Editing a minibinder against glycine cleavage system H protein

The starting design is a 63-residue minibinder that lays a strand and a helix against its target, the glycine cleavage system H protein of a Chloroflexota bacterium.

Target sequence: MPNNPTDLKYSESHEWVKLDGGEATLGVTAYAVEHLGDMVYAEFPNPGTILNAGDVAGTLESVKAAADLFTPVGGTVIAKNDAVEGDPALLNRDPYGAWLLKLTLSDPSQLDKLMDAVTYDAYEASQ

Starting binder: DDDDEDLFAYLEFDDDEDGNTSTLRARRRDGSIETYPGVTPEEREEVFREYREYRRERRRRRQ

Computed backbone of the complex, before any changes:
């Protein structure tokens, strides 16, 4: 049984994507959060921002690290999670519940390039 | 947007064995890593401040 949720897709830079109709929800994995440490800052683009796959989609900072958030899929931002920007420690408590952005997808086939949970578990272990 | 290639996509500070400084590991988007030992707490705060300012400037140009 995979350690990471099976209803998500995963990137090599440790973002997860959940598809719901034509909408994608973006977050970061528990592995990413554990390696960043205690989260203290998060900043995401405003709704209406257009992103291409691979674009920087925000910034996350912990007590010891700062990392760009990348979007694995292209689309238009329809929501950012203000609760996470206001309390980044939510990521430490529940990385799979603490979503970061919601996008309308420009090209759903981009999800085909992402890892499923079994593949991501193996990738994570090799890191 | 070439500006993404000129700055680091990931920064991490690991405490040095002396307990006073840290070592910065910085990864660019192309995967290259630069390492800076002996970073003081004050320098670490400056690096985080500069990184945030860079990100805000990039966001402003995109919006």
């Amino acid at each position: 049984m995979p350690n990471n949720p099976t209803d998500l897709k995963y990137s090599e830079s440790h973002e997860w994507v959940k598809l719901d109709g034509g909408e994608a929800t973006l977050g970061v994995t528990a592995y990413a959060v554990e390696h960043l440490g205690d989260m203290v800052y998060a900043e995401f683009p405003n709704p209406g921002t257009i992103l291409n796959a691979g674009d920087v989609a925000g910034t996350l900072e912990s007590v010891k690290a700062a990392a760009d958030l990348f979007t694995p899929v292209g689309g238009t931002v329809i929501a950012k999670n203000d609760a996470v920007e206001g309390d980044p420690a939510l990521l430490n408590r529940d990385p799979y519940g603490a979503w970061l952005l919601k996008l309308t997808l420009s090209d759903p086939s981009q999800l085909d390039k992402l890892m499923d949970a079994v593949t991501y578990d193996a990738y994570e272990a090799s890191q | 947007d070439d500006d993404d290639e000129d700055l680091f996509a990931y920064l991490e500070f690991d405490d040095d064995e002396d307990g006073n400084t840290s070592t910065l590991r910085a990864r660019r988007r192309d995967g290259s890593i630069e390492t800076y030992p002996g970073v003081t707490p004050e320098e670490r705060e400056e690096v985080f401040r500069e990184y945030r300012e860079y990100r805000r400037e990039r966001r402003r140009r995109r919006q």

Binder residues 9 to 13 pair with the target's K64 to D68 stretch through backbone hydrogen bonds. Alongside, the binder's helix sets F48 and Y51 against the target's A66 and its neighbors, while arginines reach the target's acidic E43, E61 and D68. All structures and binding outcomes here are computational predictions, and none has been measured. Each round edits the parent, meaning the best design so far.

Round 1 combines F13L and R52L. The binder's F13 makes a backbone hydrogen bond to target K64, while R52 lies against target Y41 and forms a salt bridge with E61. The pair ranks far lower, with no reliable bound structure. Leucine cannot replace the salt bridge, which is a plausible cost, but either edit could be responsible.

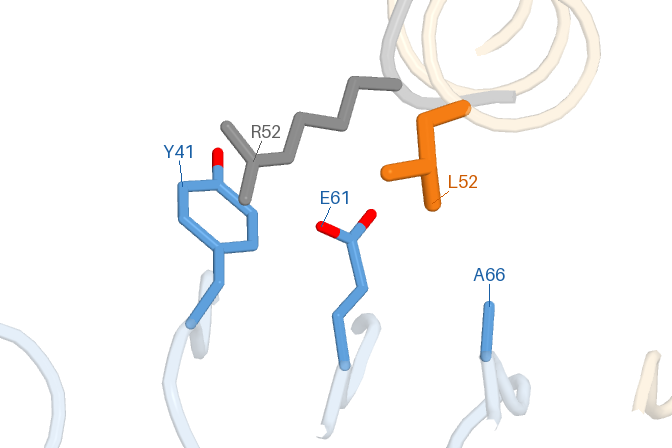
R52L near target Y41, E61 and A66, with the old side chain gray, the new one orange and target residues blue. Each close-up shows one of several predicted models, with close polar atoms joined by dashes; the text goes by what most predictions agree on, which may be fewer bonds.

Round 2 tries L11M, where the binder's leucine rests on target A66 and pairs with its backbone. The ranking is essentially unchanged. Methionine keeps both interactions, so a flexible hydrophobic side chain seems acceptable, although binder Y51 loses its hydrogen bond to the backbone of target D68.

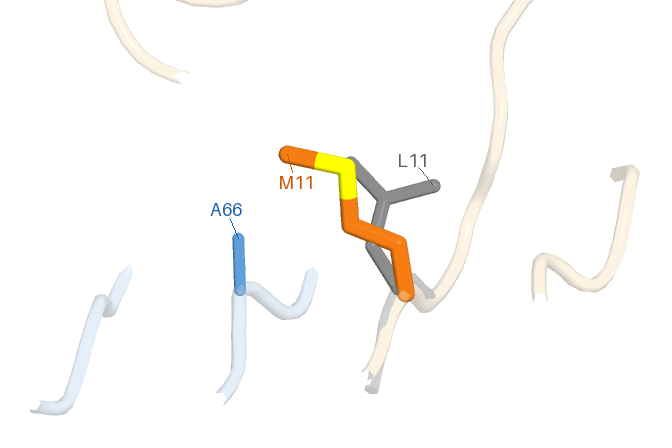
L11M beside target A66.

In round 3, R62A shortens a binder loop residue that only grazes target D55. The calculation is indifferent. Alanine makes no lasting contact, suggesting that the arginine contributes little in this parent.

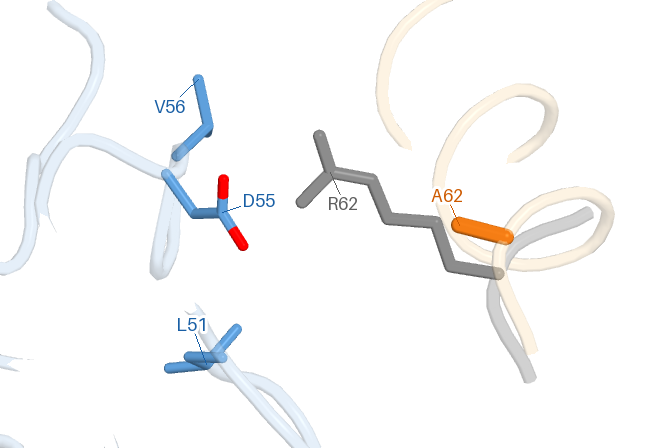
R62A with target L51, D55 and V56.

Round 4 brings E12D and R44H. Binder E12 forms a salt bridge with target K64 and lies against A65, and binder R44 hydrogen bonds to the backbone of target V63. This variant is strongly disfavored by the calculation and has no dependable docking arrangement. Both replacements are shorter and may fall short of their partners, but their effects cannot be separated.

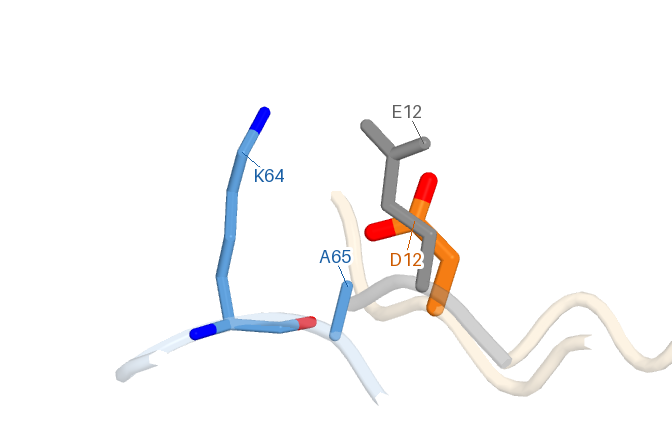
E12D beside target K64 and A65.

Round 5 changes the binder's helix with Y51F and R55N. Y51 sits on target T59 and A66 and hydrogen bonds to D68, including its backbone, while R55 lies against that same aspartate in a salt bridge. The design ranks far higher and becomes the parent. F51 now covers target A66, A67 and D68. N55 hydrogen bonds to target D68 and the backbone of G58, fitting against G58 and T59. Binder R59 also shifts its packing from target E43 toward V56 and A57. A compact amide and a ring without a hydroxyl may let the helix settle more snugly, though this round cannot divide the credit.

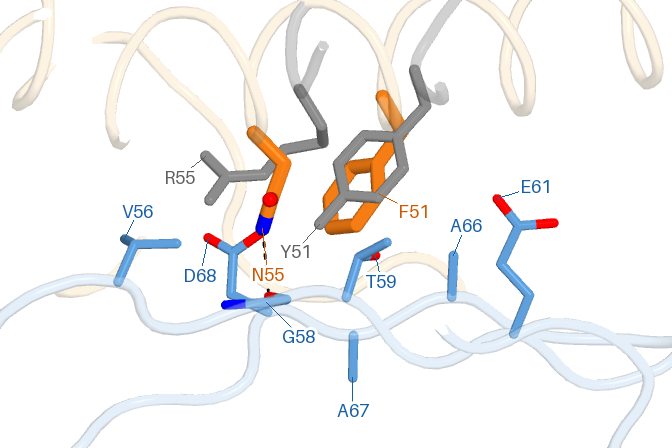
Y51F and R55N among target G58, T59, A66, A67 and D68.

Round 6 pairs A9S with R59Y. Binder A9 touches target F70 and pairs with the backbone of D68, while R59 has a salt bridge to target E43 and rests on V56 and A57. The result is level with the parent, which stays. Serine keeps the strand pairing, and tyrosine spreads over target F44, P45, A57 and G58. That packing may offset the missing salt bridge.

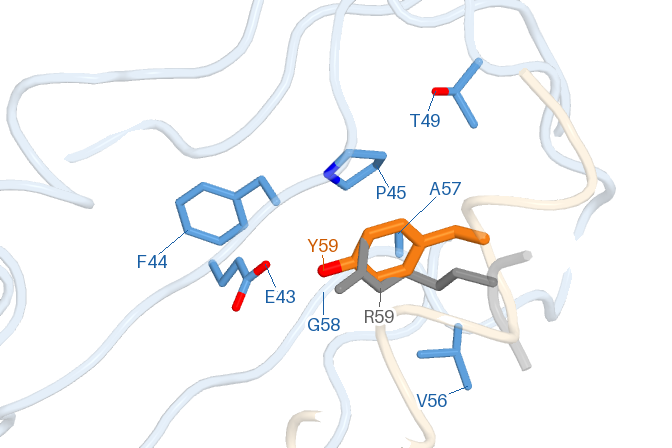
R59Y near target E43, F44, P45, A57 and G58.

For round 7 the edits are F13N and Q63L. Binder F13 has its backbone bond to target K64, and the terminal Q63 leans on target T49. The variant is far inferior by the score, and its placement on the target is uncertain. Asparagine can make the same backbone bond in principle, so the contacts offer no clear explanation.

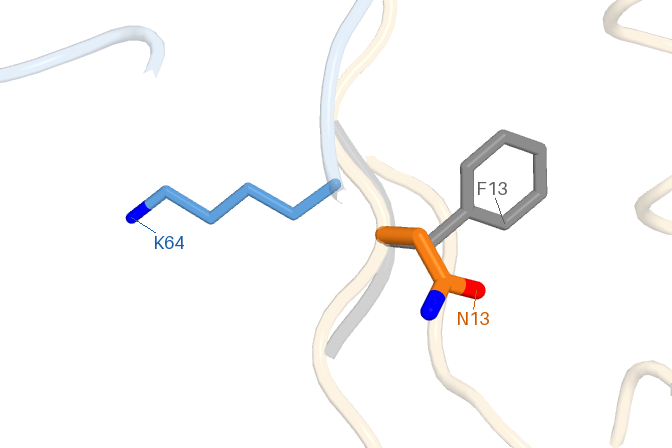
F13N beside target K64.

Round 8 tests F13L with R62I. Binder F13 bonds to the backbone of target K64, and in this parent R62 lies against target D55 in a salt bridge. The combination is predicted to destabilize the complex. L13 retains the backbone bond, while I62 touches D55 without the charge pairing. The cost could come from that lost pairing or from removing the ring at 13.

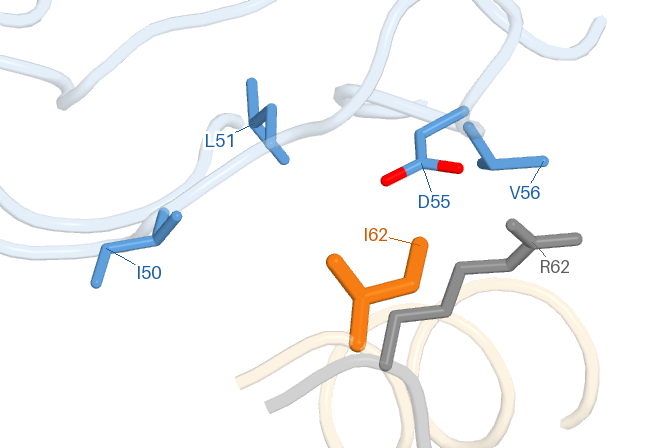
R62I with target I50, L51, D55 and V56.

Round 9 makes F13D and N55Q. Besides the binder's backbone link from F13 to target K64, this involves N55, which contacts target T59 and hydrogen bonds to G58 and D68. The ranking falls a long way, and no convincing complex emerges. Glutamine may be too long for the asparagine's niche, and aspartate generally suits strands poorly. Either could contribute.

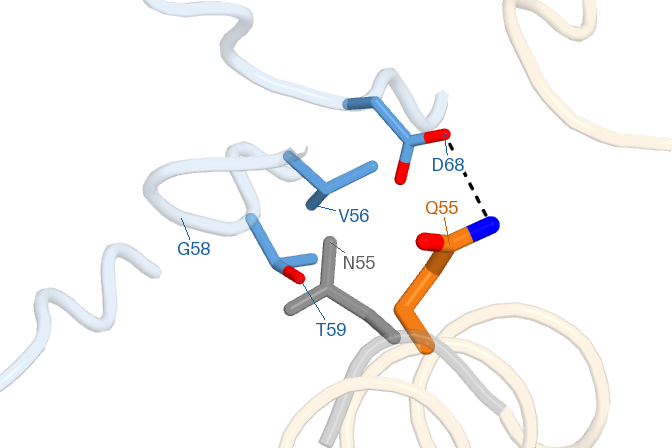
N55Q near target V56, G58, T59 and D68.

Round 10 is F51I alone, replacing the binder ring that covers target A66, A67 and D68. The calculation disfavors it heavily. Isoleucine merely brushes target E61 and A66, and binder N55 loses its hydrogen bonds to target G58 and D68. Hydrophobicity alone seems insufficient here. The broad ring probably fills the space and helps position the neighboring turn of helix.

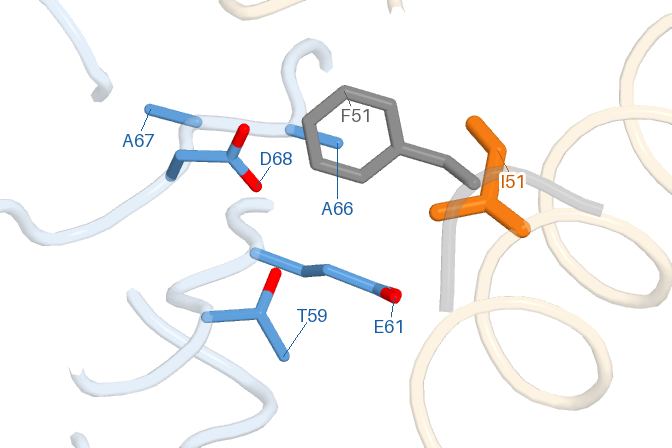
F51I among target T59, E61, A66, A67 and D68.

In round 11, R56Y replaces a binder arginine that hydrogen bonds to target Y41 and forms a salt bridge with E43. It ranks lower. Tyrosine finds no stable partner, and binder N55 loses its bond to the backbone of target G58. Arginine's reach and positive charge appear to suit this acidic patch better.

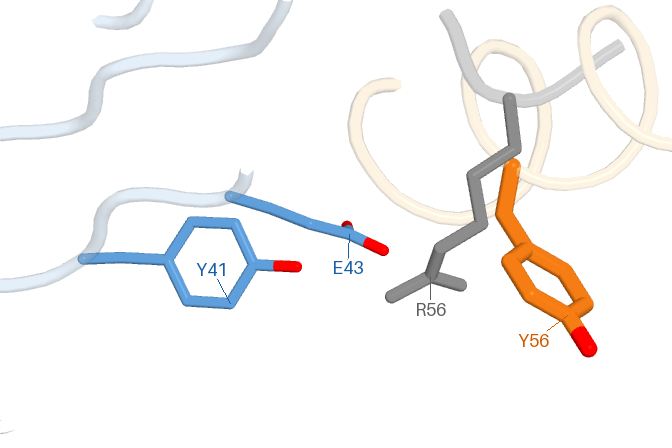
R56Y beside target Y41 and E43.

Round 12 edits the binder's strand with A9I and F13M. A9 pairs with target D68 and touches F70, and F13 pairs with target K64. The design is inferior by the score. Both backbone links survive and I9 adds packing against D68, so the contacts do not explain the drop. Every variant lacking F13 has ranked lower, hinting that its ring supports the binder's own structure, but each also carries another edit.

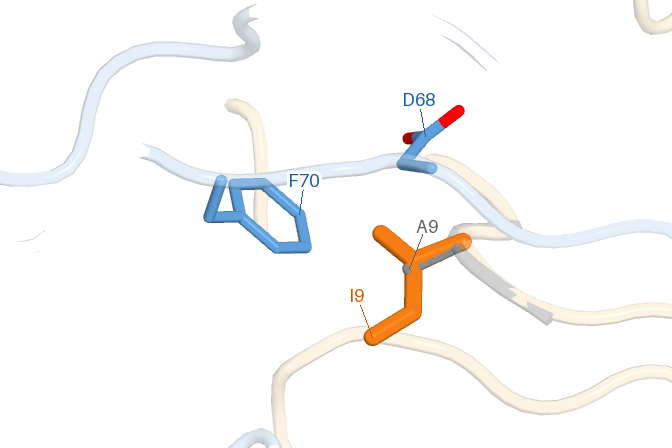
A9I beside target D68 and F70.

Round 13 joins L11V to R29N. In this parent, binder L11 meets target A66 through a backbone bond, while R29 rests on target F70 and hydrogen bonds to the backbone of G54. There is no appreciable change in rank. Valine keeps the pairing and packs against A66, whereas N29 only skims F70. Either the arginine's contacts matter little or the valine compensates for their loss.

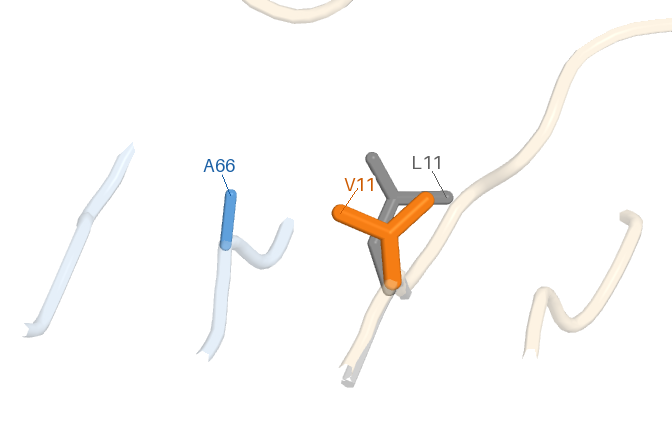
L11V beside target A66.

Round 14 applies N55R, returning arginine to the binder position that fits against target G58 and T59 and hydrogen bonds to G58 and D68. The reversal is disfavored by the calculation. Arginine forms a salt bridge with D68 but gives up the G58 and T59 contacts, and binder R58 loses its own salt bridge to D68. This isolates a contribution from N55: with F51 present, a short amide that bonds to the target's backbone seems preferable to a long charged side chain.

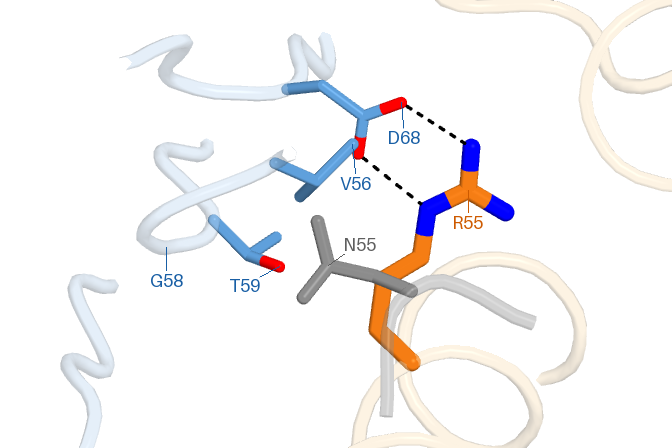
N55R near target V56, G58, T59 and D68.

Round 15 tries L11I at the binder position paired with the backbone of target A66. The edit is predicted to stabilize the complex and is carried into a new parent. Isoleucine keeps the bond and packs on A66. Methionine and valine touch A66 too, so that contact alone cannot explain the gain. Isoleucine may help by combining strand-friendly branching near the backbone with more bulk than valine.

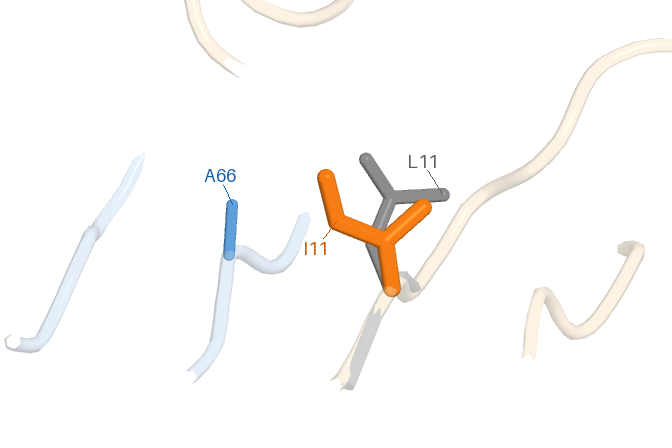
L11I beside target A66.

Round 16 combines Y10M and R62A. Binder Y10 lies over target A65 and A67, and R62 now hydrogen bonds to the backbone of target I50. The variant ranks about even, so the parent stays. Methionine holds on to A67, alanine lightly touches target I50 and D55, and binder R58 gains packing on target V56. Neither original side chain appears essential.

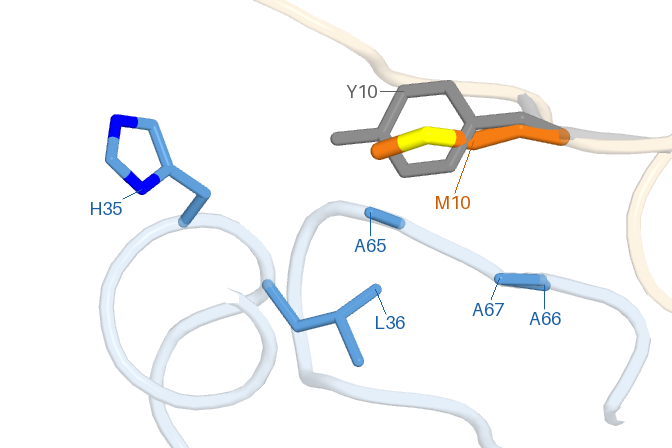
Y10M with target H35, L36, A65, A66 and A67.

Round 17 makes F13A and R52T. Binder F13 has its backbone bond to target K64, and R52 rests on target Y41 while pairing with E61. The variant ranks far below the parent, with no trustworthy binding arrangement. Threonine lacks arginine's charge and reach, but as in round 1, F13 changes too, so the loss cannot be assigned to position 52.

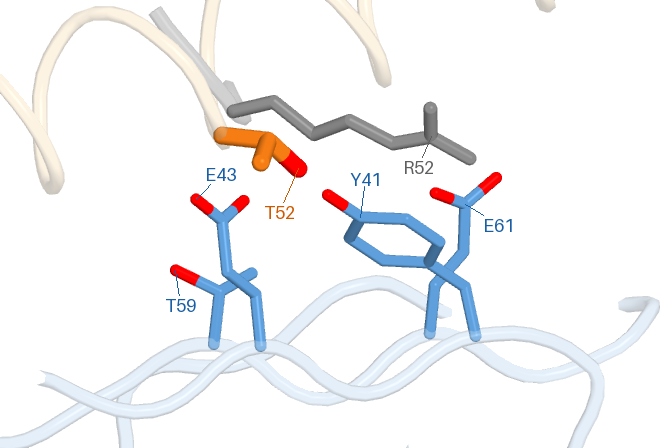
R52T near target Y41, E43, T59 and E61.

Round 18 applies R56Y to the parent carrying I11, where binder R56 still hydrogen bonds to target Y41 and forms a salt bridge with E43. Again the calculation disfavors it. Tyrosine makes no persistent contact, and binder N55 loses its hold on target G58 and T59. The repeat supports the idea that R56 helps seat this part of the helix.

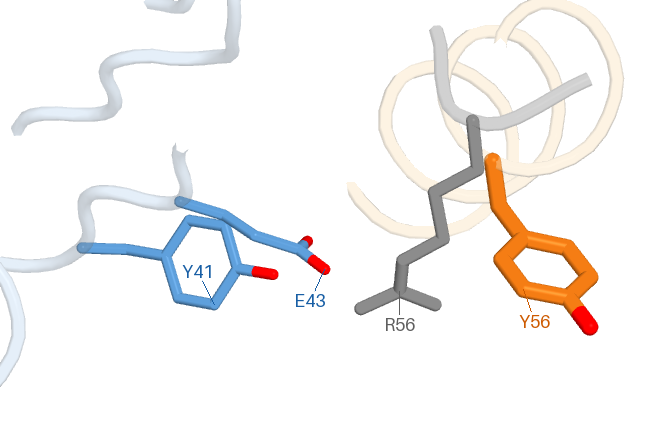
R56Y with target Y41 and E43.

The best design overall carries L11I, Y51F and R55N. It ranks far higher than the start, and its interface is predicted with confidence.

Final binder: DDDDEDLFAYIEFDDDEDGNTSTLRARRRDGSIETYPGVTPEEREEVFREFREYNRERRRRRQ

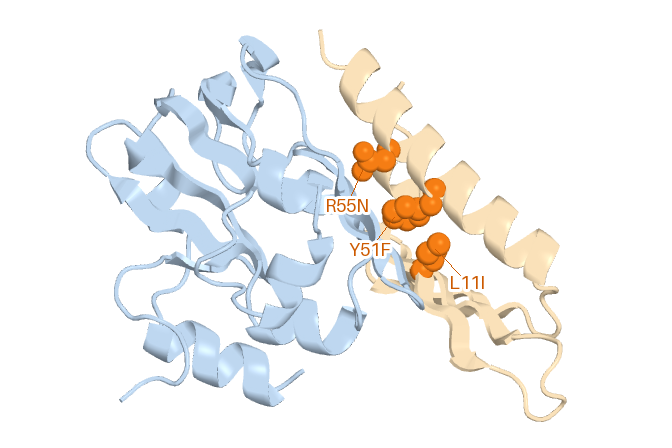
The final complex, with the target pale blue, the binder pale orange and side chains that differ from the start as orange spheres.

For this target, the predictions favor a binder strand paired along the target's K64 to D68, with isoleucine at binder position 11 facing A66. On the binder's helix, they favor a phenylalanine ring at 51 over target A66 to D68, a short asparagine at 55 bonding to target G58 and D68, and arginine at 56 reaching target Y41 and E43. Binder positions 9, 10, 29, 59 and 62 look more tolerant, at least in certain combinations.

The substitutions to avoid on these predictions are isoleucine at 51, arginine at 55 and tyrosine at 56. It also seems prudent to keep the binder's F13, its salt bridges from E12 to target K64 and from R52 to target E61, and its R44 bond to target V63, although the evidence for each comes only from paired edits.